Q: What surface does this binder cover on its target, the DUF3304 domain-containing protein from Pseudomonas agarici?
Target sequence: MTALKNRVYRLLQAISAVLLIATLAGCNGEEPDKGPASASISGYNHTEEYIHRFFVDESWGGNVRAYEGGGKFVCCINYPRQWRPDLTATVRWSTSASWNKPYTGTTWHEQVVPIEYYDKLGTRLNVHFLPDNKVRLLIWNGSAGSKGYRGPDAPVEPADWPKTLYLEDLK
Starting binder: HKSPQQIMDEILVIMFKTLIKMTKESRRDLRKRLAKVIHTDPKEAREVRSMIRTLEIALRMLETQLAITQKRMQ

A: The 74-residue minibinder lays two helices along the target's N-terminal helix. That surface is mostly hydrophobic, including Val8, Leu11, Leu12, Ile15 and Val18, with positively charged Lys5 and Arg7 near one end. All structures here, and all verdicts on whether a change helps, harms or preserves binding, come from computation rather than measurement.

Q: What happens if the binder's Gln5 goes to Met and Leu19 to Phe?

A: The mutant scores below the starting design. In the first helix, Gln5 only grazes target Ala25, while Leu19 rests on target Ile15 and Val18. The mutant has no reliable pose, so neither change can be singled out.

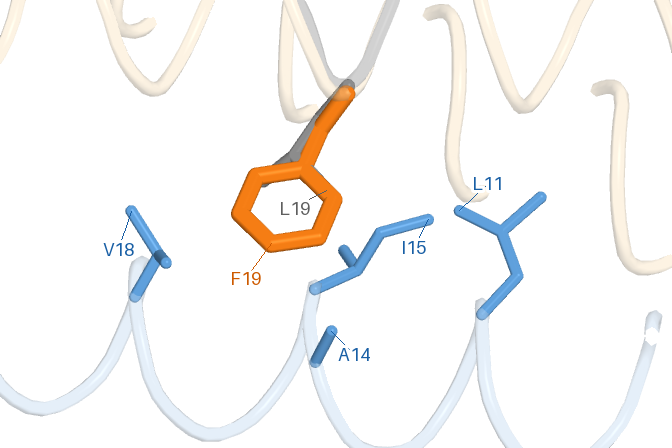
Leu19 to Phe, overlaid on the earlier pose near target Ile15 and Val18, with the old side chain gray, the new one orange and target residues blue. These views use one predicted model apiece and draw its polar contacts as dashes; the discussion ignores those that don't recur across predictions.

Q: And Glu44 to Tyr with Leu55 to Lys?

A: Predicted affinity is much lower. In the second helix, Glu44 touches target Met1, and Leu55 sits against target Val8 and Leu12. The mutant's placement is uncertain, but a charge on that hydrophobic patch is plausibly costly.

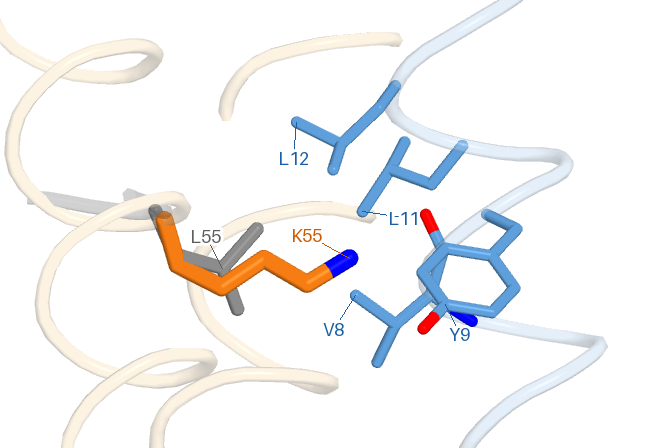
Leu55 to Lys, overlaid on the earlier pose near target Val8 and Leu12.

Q: How about Leu19 to Arg with Leu62 to Val?

A: This is predicted to be severely damaging. Both leucines cover target Ile15, from different helices. Arginine brings charge to a nonpolar surface and valine has less reach; either could matter, and no dependable pose emerges.

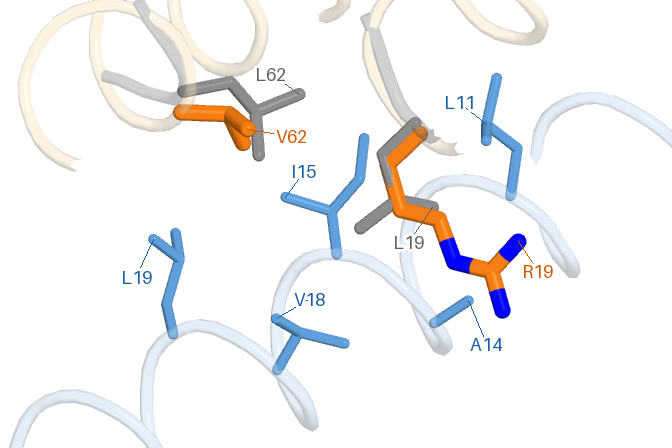
Leu19 to Arg and Leu62 to Val, overlaid on the earlier pose near target Ile15, Val18 and Leu19.

Q: Phe16 to Gln with Leu19 to Val?

A: The pair is predicted to be tolerated, but is not carried forward. Gln16 only brushes target Val18, where Phe16 makes firm contact, while Val19 still meets target Ile15 and Val18. Nearby packing rearranges, with binder Ala58 reaching target Ile15, which may offset the losses.

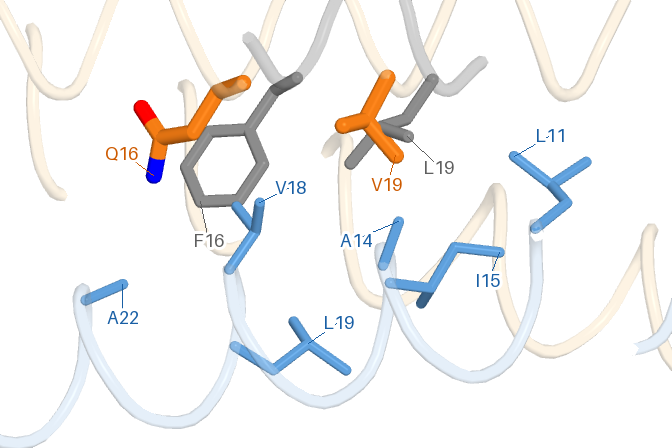
Phe16 to Gln and Leu19 to Val, with target Ile15, Val18 and Ala22.

Q: What of Gln6 to Glu and Asp9 to Asn?

A: Predicted affinity is about the same, and the starting design stays. Neither of these first-helix positions touches the target consistently, before or after, which probably explains why moving a charge between them matters little.

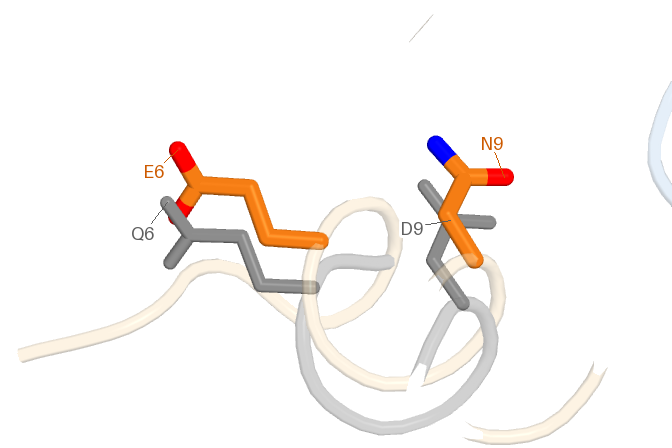
Gln6 to Glu and Asp9 to Asn, with no target residue close enough to draw.

Q: Leu12 to Ile with Glu44 to Met?

A: These changes are expected to reduce affinity. Binder Leu12 lies against target Ala22, and Glu44 against target Met1. Isoleucine branches close to the backbone and may fit differently, while methionine removes a charge, but without a trustworthy pose the cause stays open.

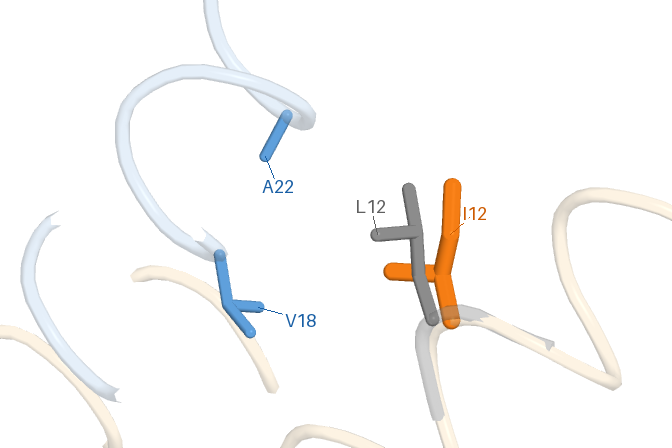
Leu12 to Ile, overlaid on the earlier pose near target Val18 and Ala22.

Q: Leu55 to Phe, together with Gln74 to Tyr?

A: That mutant scores below the starting design. Gln74, at the binder's tail, has no lasting target contact, so suspicion falls on position 55, where a ring may crowd target Val8 and Leu12. No reliable pose is available to confirm this.

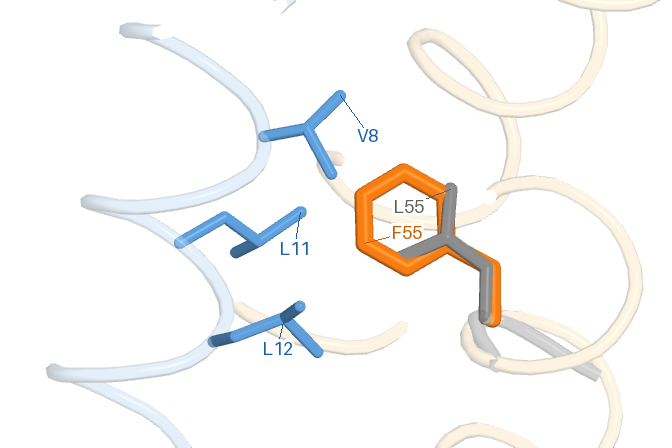
Leu55 to Phe, overlaid on the earlier pose near target Val8, Leu11 and Leu12.

Q: What do Lys43 to Glu and Ile57 to Asn do?

A: They are predicted to be advantageous, and this mutant becomes the best design so far. Neither original residue, both in the second helix, engages the target steadily. The pose now shifts, and Asn57 hydrogen-bonds to the backbone of target Cys76, something an isoleucine side chain cannot do. Binder Glu44 also gains a salt bridge with target Lys5. Glu43 has no steady partner here, though its charge could still contribute.

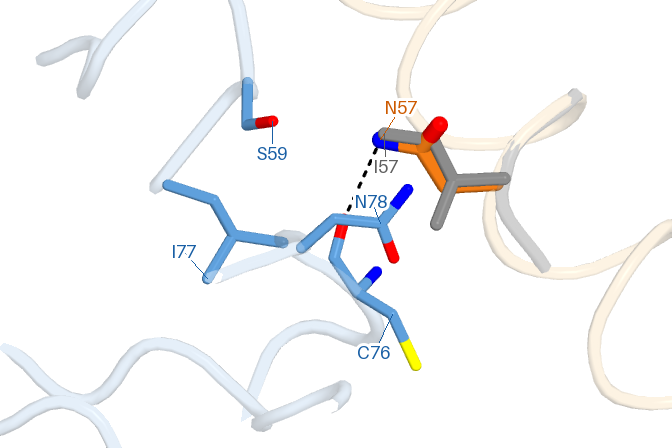
Ile57 to Asn, with the old binder overlaid on the new pose near target Ser59, Cys76 and Asn78.

Q: From that design, Leu12 to Ile with Leu62 to Phe?

A: The mutant scores far below the best design so far. Binder Leu12 contacts target Ala22 and Cys27, and Leu62 contacts target Ile15. Both replacements are hydrophobic, so shape may be the problem, although the mutant cannot be placed with confidence.

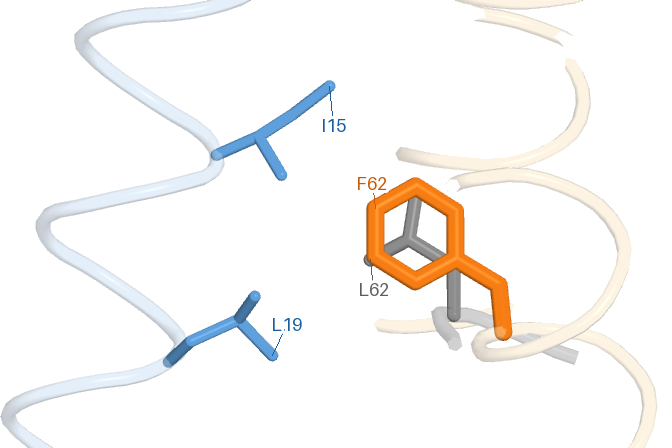
Leu62 to Phe, with target Ile15 and Leu19.

Q: Met22 to His with Leu55 to Ile?

A: Predicted affinity is essentially unchanged, so neither is kept. His22 takes over methionine's contact with target Leu11, Ile55 still covers target Val8 and Leu12, and binder Arg46 gains a salt bridge with target Glu58. Set beside the lysine and phenylalanine mutants, this suggests that position 55 suits an aliphatic side chain of about leucine's size.

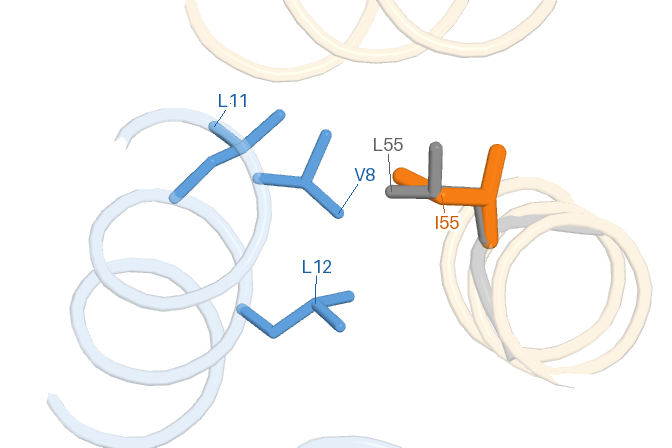
Leu55 to Ile, with target Val8, Leu11 and Leu12.

Q: Leu12 to Asp with Leu30 to Met?

A: A large drop in affinity is predicted. Aspartate puts a charge where binder Leu12 meets target Ala22 and Cys27, and methionine alters the first-helix residue resting on target Leu4 and Val8. The charge seems the harsher change, but no convincing pose is found.

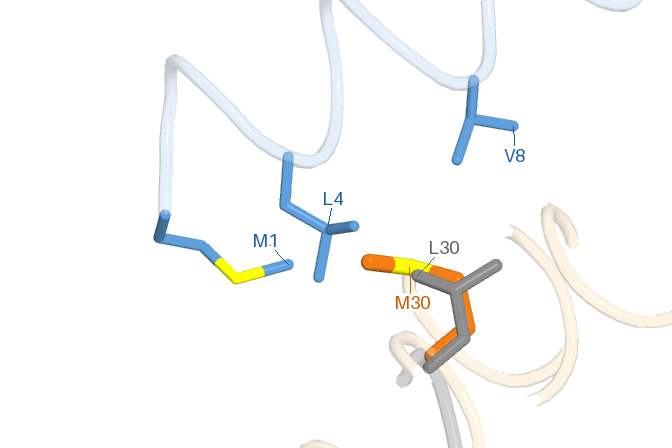
Leu30 to Met, overlaid on the earlier pose near target Met1, Leu4 and Val8.

Q: Leu19 to Phe, now with Glu47 to Asp?

A: The pair is expected to enhance affinity greatly, and both changes are carried forward. Phe19 keeps leucine's contacts with target Ile15 and Val18 and extends to Leu11 and Ala14, covering more hydrophobic surface. The shorter Asp47 retains the salt bridges to target Lys5 and Arg53, while binder Arg46 and Ser50 gain polar contacts with target Glu58.

The same Phe19 scores poorly alongside Gln5 to Met in the starting design, so its value may depend on the accompanying change or the shifted pose. It cannot take sole credit here.

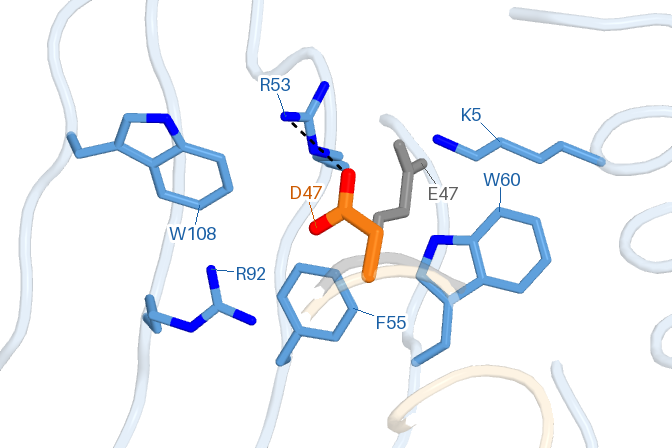
Glu47 to Asp, with target Lys5, Arg53, Phe55 and Trp60.

Q: Arg46 to Ile with Met51 to Pro?

A: Predicted affinity is far lower. Arg46 forms salt bridges with target Glu58 and Glu110, which isoleucine cannot supply. Met51 nestles against target Lys5, Val8 and Trp60, and proline there probably disrupts the second helix. The pose becomes unreliable, and either change could be responsible.

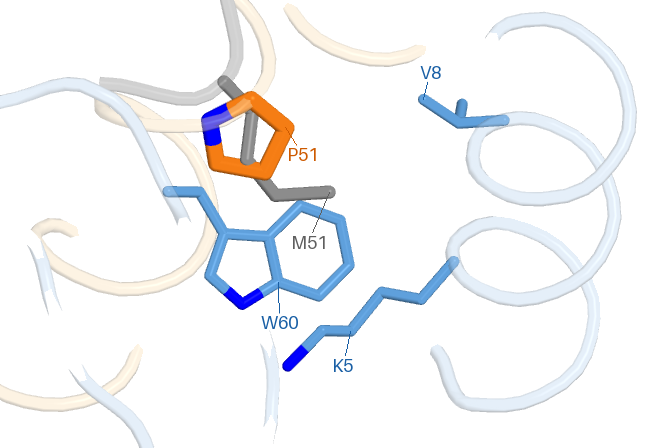
Met51 to Pro, with target Lys5, Val8 and Trp60.

Q: Asp29 to Glu with Thr54 to Asn?

A: This mutant scores far above the best design so far and replaces it. Glu29, like aspartate, touches target Leu4 and forms a salt bridge with Arg7. Asn54 keeps threonine's contact with target Leu12 and its hydrogen bond to the Trp60 backbone, then adds a bond to the Cys75 backbone and packing against Ser59, Trp60 and Cys75. An amide can both donate and accept hydrogen bonds, which suits exposed backbone. That is a plausible source of the gain, although neighboring binder residues lose some contacts and the changes are not separated.

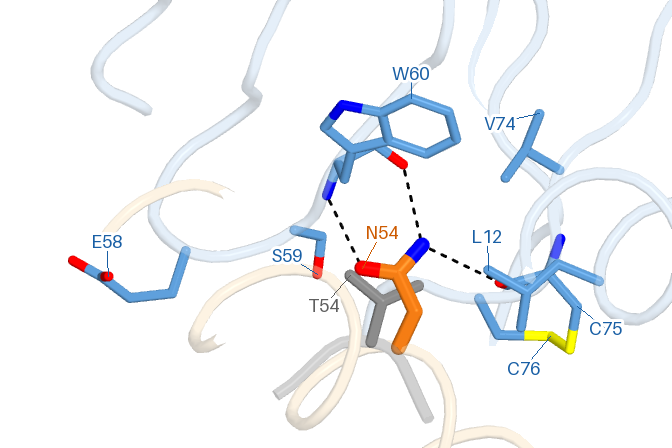
Thr54 to Asn, with target Leu12, Ser59, Trp60 and Cys75.

Q: Glu43 to Gln with Asn54 to Arg?

A: The combination is predicted to be highly damaging. By this stage Glu43 has a salt bridge with target Arg53, which neutral glutamine loses. Arg54 retains only the contact with target Leu12, giving up the backbone bonds to Trp60 and Cys75, perhaps because it is too long. Binder Ser50 and Met51 also lose contacts in that region.

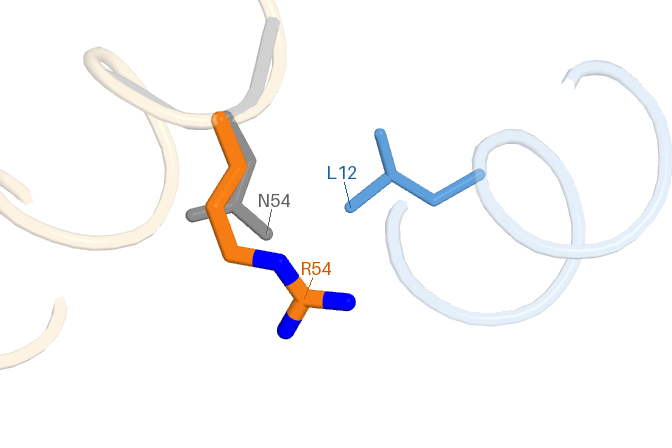
Asn54 to Arg, with the old binder overlaid on the new pose near target Leu12.

Q: Phe19 to Trp with Glu44 to Trp?

A: It scores below the best design so far. Trp19 reaches the same target residues as phenylalanine, while binder Met22 loses contact with target Leu11. Trp44 leans on target Met1 and Lys5 but cannot form glutamate's salt bridge to that lysine. The extra bulk apparently does not make up for these losses.

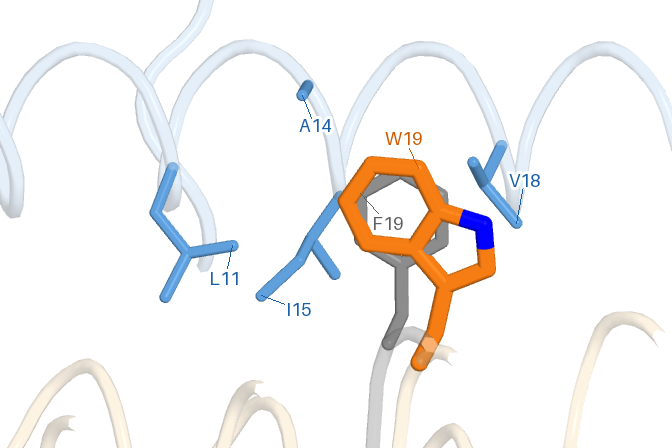
Phe19 to Trp, with target Leu11, Ala14, Ile15 and Val18.

Q: Which design comes out best overall?

A: The one carrying Leu19 to Phe, Asp29 to Glu, Lys43 to Glu, Glu47 to Asp, Thr54 to Asn and Ile57 to Asn. Its predicted affinity is far higher than the starting design's, and its interface is modelled with confidence.
Final binder: HKSPQQIMDEILVIMFKTFIKMTKESRRELRKRLAKVIHTDPEEARDVRSMIRNLENALRMLETQLAITQKRMQ

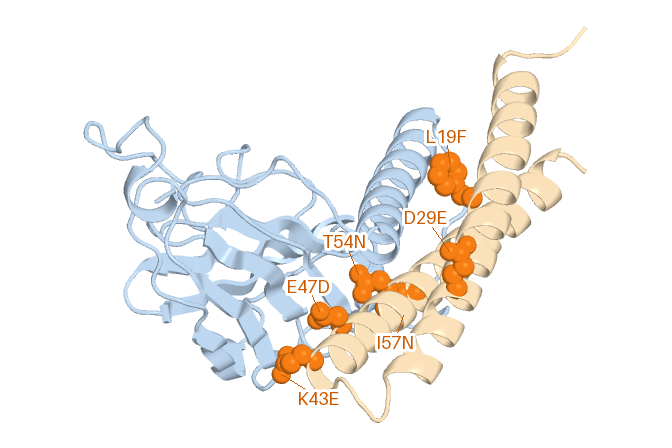
The whole final complex, with the target pale blue, the binder pale orange and side chains that differ from the start as orange spheres.

Q: What does this target want from a binder?

A: The predictions favor hydrophobic coverage of its N-terminal helix: binder Phe19 across target Leu11 to Val18, leucine or isoleucine at binder position 55, and leucines at 30 and 62. Binder Leu12 is also worth retaining, since every mutant replacing it scores lower, though the final interface does not explain why.

They also favor acidic residues at binder positions 29, 43, 44 and 47, facing target Arg7, Arg53 and Lys5. Asparagines at binder positions 54 and 57 supply hydrogen bonds to the target backbone at Trp60, Cys75 and Cys76.

Because the changes come in pairs, the cautions are inferences. The predictions argue against charge at binder positions 12, 19 and 55, rings at 55 and 62, arginine at 54, proline within the second helix, and trading the acids at 43 and 44 for neutral side chains.